Fitting a minibinder to a phosphatase surface

How can a small protein hold on to a helical surface where greasy side chains lie among polar and charged ones? Covering nonpolar atoms is generally favorable, but a polar group that loses its water needs a new partner, and every side chain must fit the space available. Here that problem is posed by a phosphotyrosine protein phosphatase I domain-containing protein from Candidatus Cloacimonas sp.

The target sequence, which may be one domain of that protein, is: MKKVLIICTGNSCRSIMAEAIINHFLKKQWQAFSAGTHPSHVHPYAIKALQELGTEVQGLRSKSISEFWDSEDLDLVVTVCDSAKENCPIFHKPIPRVHMSFEDPVRYGALDFEEAMQGFRKVRADIVARLLPMLQAYEH

The starting minibinder, 68 residues long, is: QYSKEEIEFFTNVVKETARKKGFKESEVERVAREVYRIAYEYNLITSDKNTAEGTALFFVSRYKRKNQ

Here is the predicted structure of the unmutated complex.
Amino acid sequence: MKKVLIICTGNSCRSIMAEAIINHFLKKQWQAFSAGTHPSHVHPYAIKALQELGTEVQGLRSKSISEFWDSEDLDLVVTVCDSAKENCPIFHKPIPRVHMSFEDPVRYGALDFEEAMQGFRKVRADIVARLLPMLQAYEH
Amino acid sequence: QYSKEEIEFFTNVVKETARKKGFKESEVERVAREVYRIAYEYNLITSDKNTAEGTALFFVSRYKRKNQ
Repeated sequence: MKKVLIICTGNSCRSIMAEAIINHFLKKQWQAFSAGTHPSHVHPYAIKALQELGTEVQGLRSKSISEFWDSEDLDLVVTVCDSAKENCPIFHKPIPRVHMSFEDPVRYGALDFEEAMQGFRKVRADIVARLLPMLQAYEH
Repeated sequence: QYSKEEIEFFTNVVKETARKKGFKESEVERVAREVYRIAYEYNLITSDKNTAEGTALFFVSRYKRKNQ
């Protein structure tokens, strides 16, 4: 089983959803974690979007990438926003990196609930369609 | 709920994906039905071409062939 760390800025939306989605659909191949360069809090609409998939949301929390600086067993790092790509630190052990940007759904949080959820669902679907096939096919 | 057009679009993408992955025509309908059922259950059916193609690729690739 391989370990992947998904990094965004706030660890509130995209990387949180990616962590839960990977652990739900790829649990035999991958254990996923997430972190932020500037962690905040898990967005309630991200939690709602994950609950709609039936994914486990218990224990999801925003956390600093510093919790992983001394990790010796990460197999892959994925940055999911351009800021995280530029600001991701060098880990103690060299770890392969992949960049796969996703739209920031936070801008939808100012819309009414139904419109906001459509934006979060769009980003959720993009994560499933792009990140899962890459990880499923990952060989090294 | 999904429109008939969305379902037809998504199903056709799944069939094309199955053909590209080497499934025989005798299997394509069965693969498409299974992937449709899974995608429906997870609220993943879409008429956005790029999203449908990625979703289809993920689930078609996980479909277990009987003769493996």

All structures and binding outcomes here come from computation, and none from measurement. Each design makes one mutation in the working design, meaning the best binder so far, and is compared with it.

What does F58A do in the binder's third helix? It ranks lower than the start, so F58 stays. Alanine removes the aromatic ring and leaves only a methyl group. Losing that nonpolar surface may matter, but neither binder can be placed reliably on the target, so no particular contact explains the result.

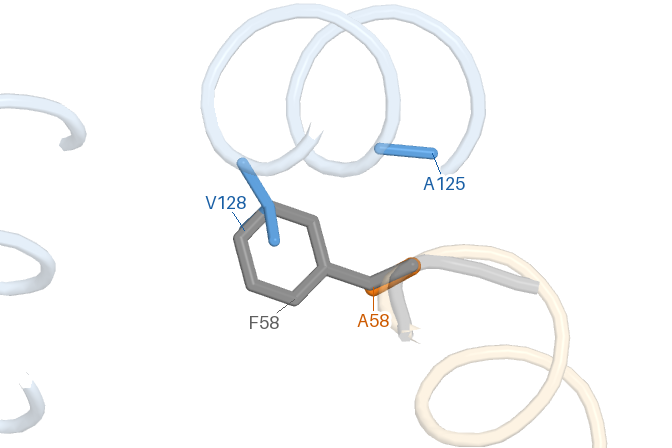
F58A is shown near target A125 and V128 with the old binder laid onto the new pose, the old side chain in gray, the new one in orange and target residues in blue. These views use one predicted model apiece and draw its polar contacts as dashes; the discussion ignores those that don't recur across predictions.

How does T51I, earlier in the same helix, fare? It is predicted to boost binding and becomes the working design. With threonine the binder has no well-defined placement, whereas isoleucine rests against target A125 and A129. Both side chains branch close to the backbone, but isoleucine is longer and has no hydroxyl, which probably suits the methyl groups of these alanines.

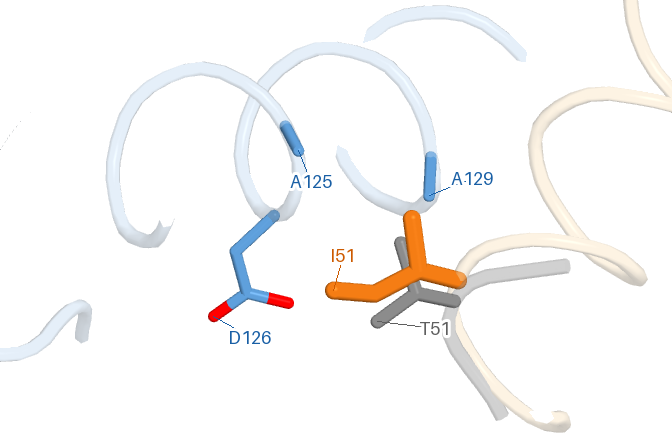
T51I is shown beside target A125, D126 and A129.

What happens with N43Y, in a binder loop? The design ranks far lower and is set aside. Asparagine only grazes target E52 and R124, and with tyrosine the binder's position becomes uncertain. A large ring may be hard to accommodate at this charged edge of the site.

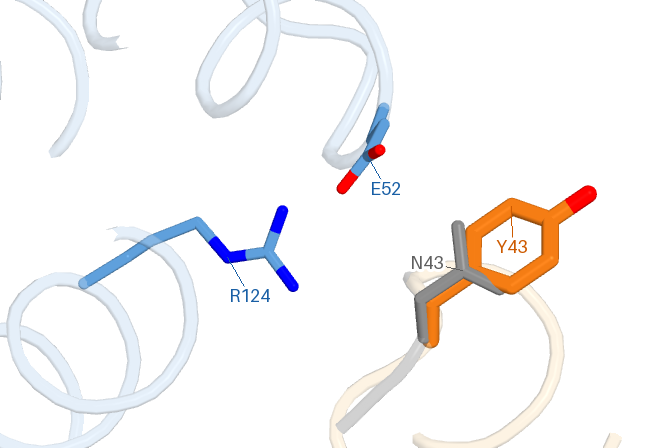
N43Y is laid onto the earlier design's pose, near target E52 and R124.

What about Y42W, in the binder's second helix? It is expected to hurt badly, and Y42 is retained. Tyrosine forms a hydrogen bond to target H24 and nestles against H24, F25 and L53. With tryptophan, no dependable arrangement emerges. Being aromatic is apparently not enough, since tryptophan has a different outline and lacks the hydroxyl at the tip of tyrosine's ring.

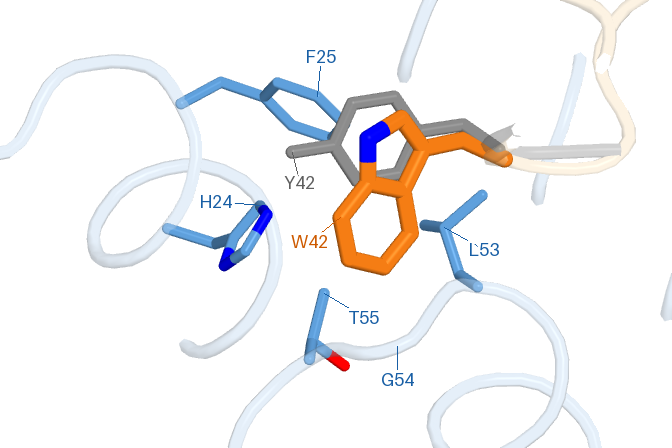
Y42W is overlaid on the earlier pose, with target residues including H24, F25 and L53.

How does F58L compare? It is predicted to bind far worse and is dropped. In the working design, F58 lies against target F25, L26, L132, P133 and Q136, and also makes a backbone hydrogen bond to Q136. Leucine leaves the binder without a clear placement. Although hydrophobic, it probably cannot cover this patch as a broad, flat ring does.

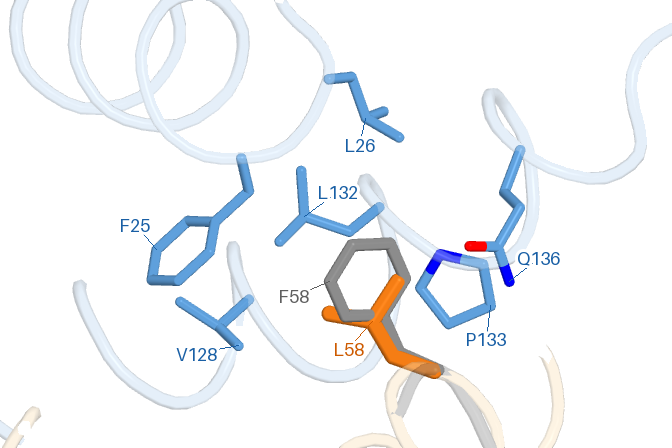
F58L is laid onto the earlier pose among target F25, L26, V128, L132, P133 and Q136.

What is the effect of I51F? This design ranks much lower, so I51 remains. Isoleucine's contacts with target A125 and A129 give way to an unsettled complex. The position seems to depend on shape as well as greasiness, and a rigid ring may be too large to sit so near the target helix.

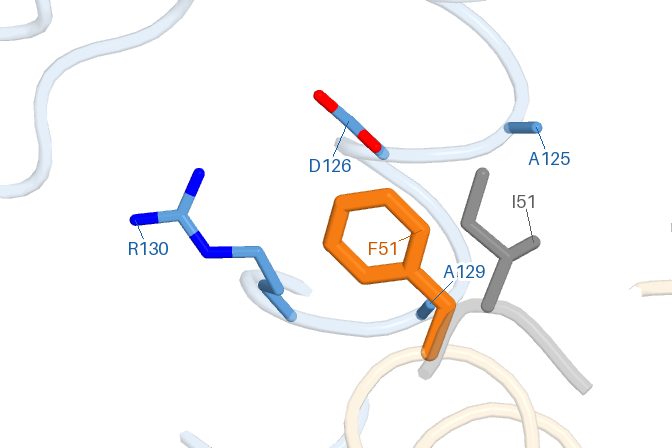
I51F appears with target A125, D126, A129 and R130.

Where does F58R leave the binder? It is predicted to diminish binding sharply and is not kept. The ring's contacts around target F25, L26 and L132 have no trustworthy replacement in the model. Arginine would bring a positive charge into a mostly nonpolar patch, where shedding its water is likely to be costly.

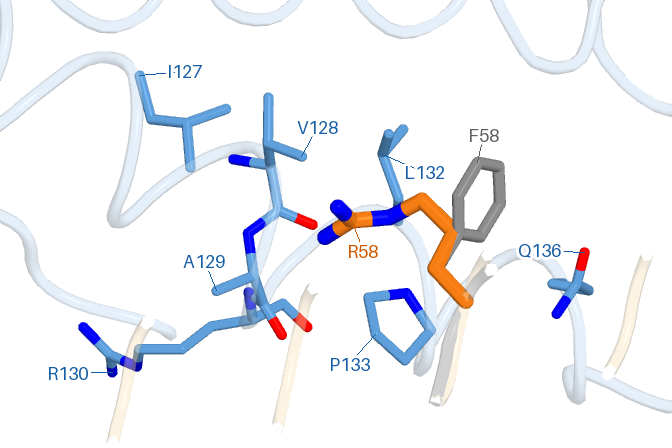
F58R is overlaid on the earlier pose, with target residues including V128, L132, P133 and Q136.

What does L57S do, one step back along the third helix? It ranks higher and joins T51I in the working design. Leucine leans on target P133, while serine only brushes Q136. Elsewhere, binder R62 loses a hydrogen bond to the backbone of target F25. These contacts do not explain the gain, though a smaller side chain might let the helix settle more comfortably.

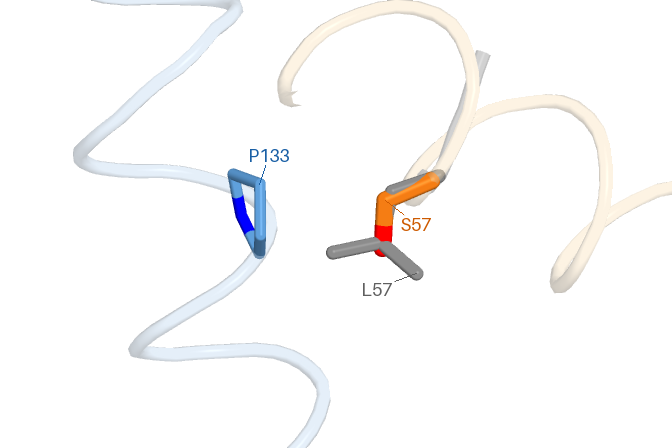
L57S is shown next to target P133.

How does R62F, farther along that helix, turn out? It is predicted to bind worse, and the working design is unchanged. Arginine and phenylalanine both make only glancing contact with target F25 and Q136. The ring adds no evident packing, and the contacts give no clear reason for the decline.

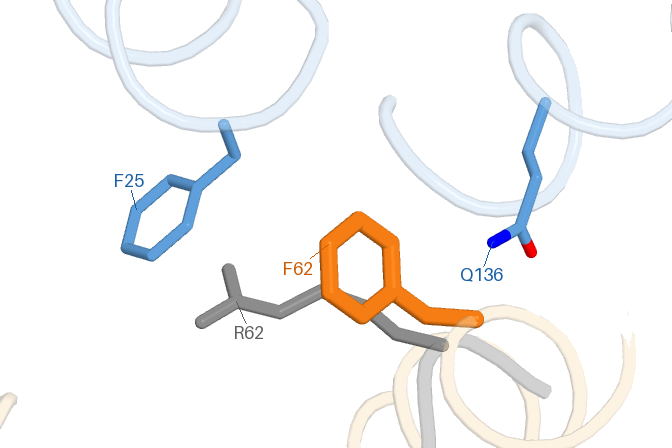
R62F is drawn with target F25 and Q136.

What follows from F59L? The mutation is expected to hurt greatly, so F59 stays. This third-helix phenylalanine sits against target F25, and with leucine the binder no longer docks convincingly. Contact between the two aromatic rings may provide a fit that the smaller, branched side chain cannot reproduce.

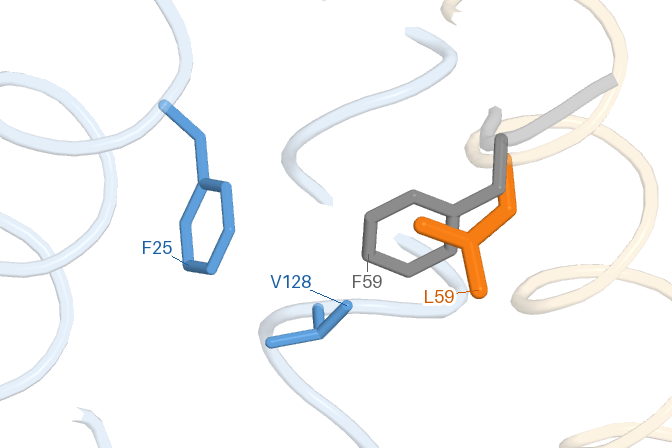
F59L is shown beside target F25 and V128.

What does N43Y do now that L57S is present? It again ranks far lower and is discarded. The loop asparagine lightly touches target E52, R121 and R124, while the tyrosine variant has no reliable placement. The same outcome in two backgrounds suggests that the difficulty lies with tyrosine at this position.

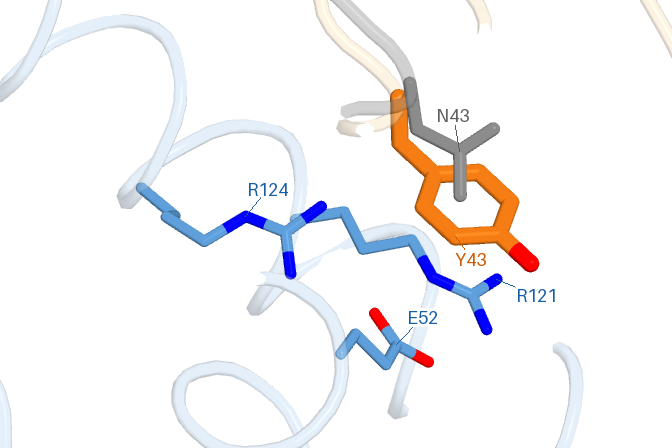
N43Y appears near target E52, R121 and R124.

And what of N43G, at the same position? It is predicted to bind better and is carried forward, making the working design N43G/T51I/L57S. Asparagine's faint contacts with target E52, R121 and R124 disappear, and glycine makes no lasting contact of its own. It may relieve crowding or allow a more favorable bend right after binder Y42. Either reading also fits the results with tyrosine.

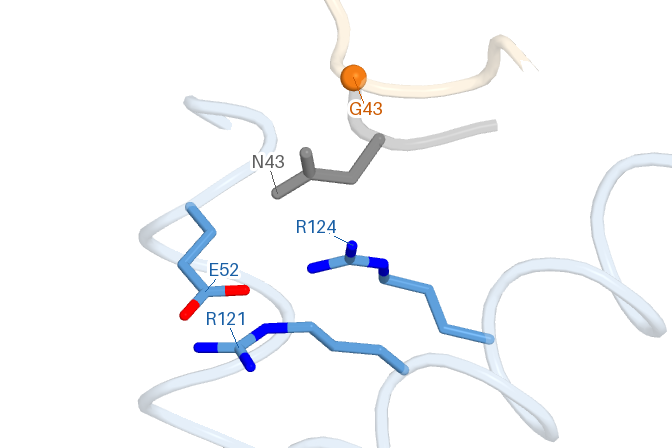
N43G is drawn with target E52, R121 and R124.

How does G54Q, in the third helix, affect the design? It is predicted to diminish binding greatly, and G54 is kept. Glycine just reaches target A129 and P133, and with glutamine the binder's position is in doubt. Glutamine generally favors a helix more than glycine does, but here there may be no room for it between binder and target.

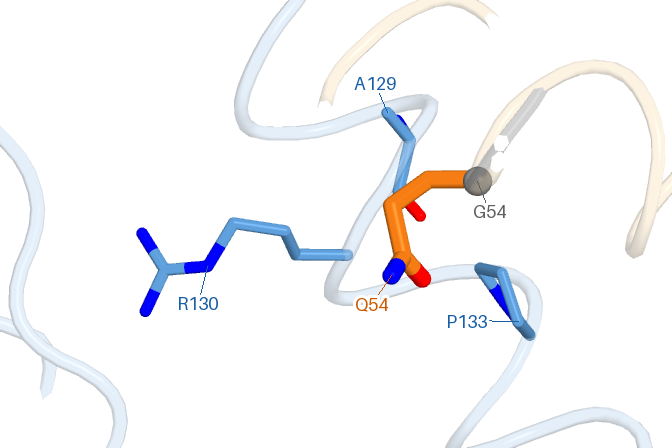
G54Q is laid onto the earlier pose beside target A129, R130 and P133.

What happens with G54F? It too ranks far lower and is dropped. Glycine's light contact with target A129 and P133 is again replaced by an ill-defined complex. Since a polar side chain and a nonpolar one both fare poorly, bulk is the likelier cause.

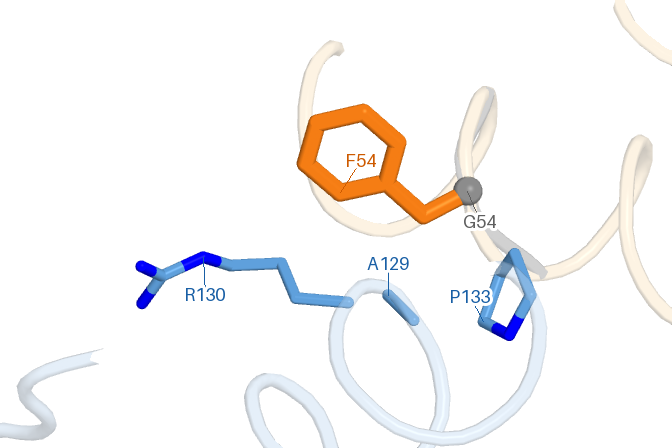
G54F is overlaid on the earlier pose near target A129, R130 and P133.

What does S61L bring to the later part of the third helix? The design is predicted to bind worse, so S61 stays. Serine skims target Q136, whereas leucine presses against it. Meanwhile, binder R65 gains a hydrogen bond to the backbone of Q136 and loses one to target Q29. Leucine may be a poor neighbor for a polar amide, but these mixed changes do not single out a cause.

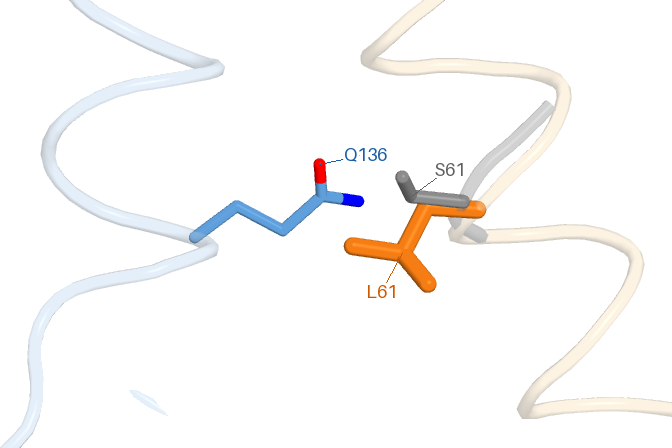
S61L is shown next to target Q136.

How does F58V fare? It ranks much lower and is set aside. Phenylalanine spans target F25, L26, L132, P133 and Q136, but the valine variant is modelled in a different pose, with V58 against target H43 and P44. Valine is probably too small to anchor the binder at the original patch, in keeping with the alanine and leucine results.

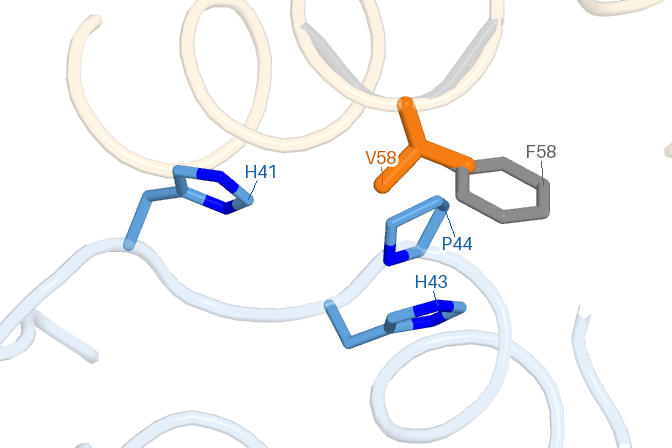
F58V is shown with the old binder laid onto the new pose, near target H41, H43 and P44.

What is the effect of R62T? It is expected to help and enters the working design. Arginine has only marginal contact with target F25 and Q136, whereas threonine forms a hydrogen bond to Q136. Binder R65 also comes to rest against Q136. A short side chain with a hydroxyl seems well placed to meet this amide, an interaction that phenylalanine cannot offer.

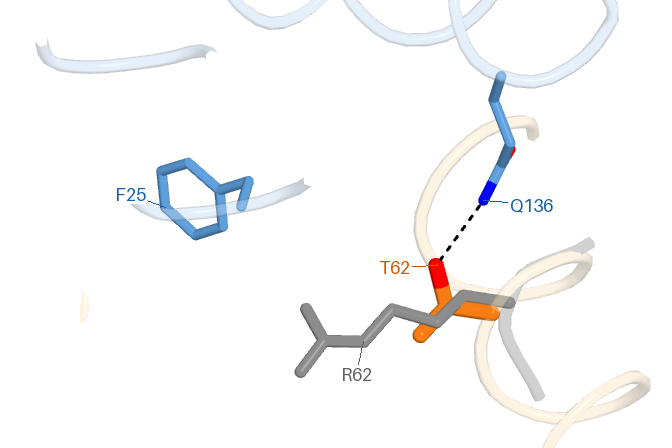
R62T appears beside target F25 and Q136.

What comes of F59W? It is predicted to bind far worse, and F59 is retained. Tryptophan keeps phenylalanine's contact with target F25 and also reaches V128, but binder Y42 loses its hydrogen bond to target H24. The larger ring may disturb the neighboring fit. Together with F59L, this suggests that the position tolerates only a narrow range of shapes.

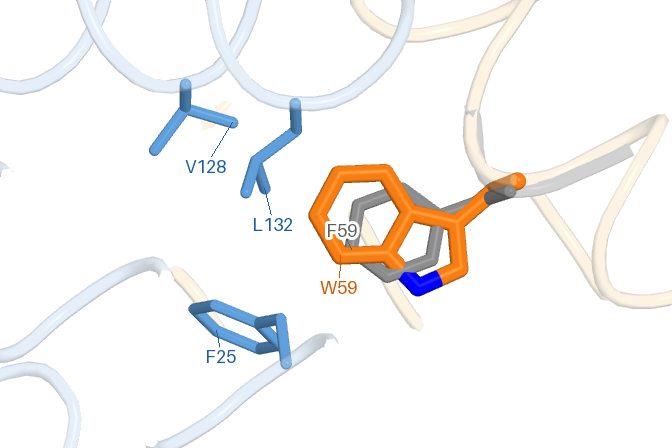
F59W is drawn with target F25, V128 and L132.

The best design overall is N43G/T51I/L57S/R62T, which ranks far higher than the start and has a confidently predicted interface. Its sequence is: QYSKEEIEFFTNVVKETARKKGFKESEVERVAREVYRIAYEYGLITSDKNIAEGTASFFVSTYKRKNQ

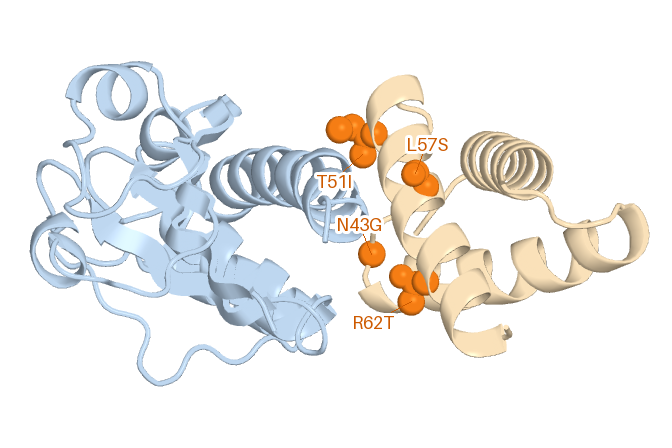
The whole final complex is shown with the target in pale blue, the binder in pale orange and the side chains that differ from the start as orange spheres.

Against this target, the predictions favor an aromatic center with closely matched shapes. Binder F58 covers the patch formed by target F25, L26, L132, P133 and Q136. Binder F59 meets target F25, while binder Y42 lies against target F25 and L53 and hydrogen bonds to H24. Every replacement tried at these three binder positions ranks lower. Beside them, binder position 51 does best with isoleucine, a medium-sized nonpolar side chain that fits against target A125, D126 and A129.

Around that center, the predictions favor small or polar residues. The binder does best with glycine at 43 and 54, serine at 57 and 61, and threonine at 62, which hydrogen bonds to target Q136 while binder R65 bonds to that residue's backbone. The things to avoid in the binder are smaller or charged side chains at 58, leucine at 59, tryptophan at 42 or 59, aromatic rings at 43, 51 or 62, and bulk at 54. Extra contact alone is a poor guide, since leucine at 57 or 61 and tryptophan at 59 each pack more against the target and are still predicted to bind worse.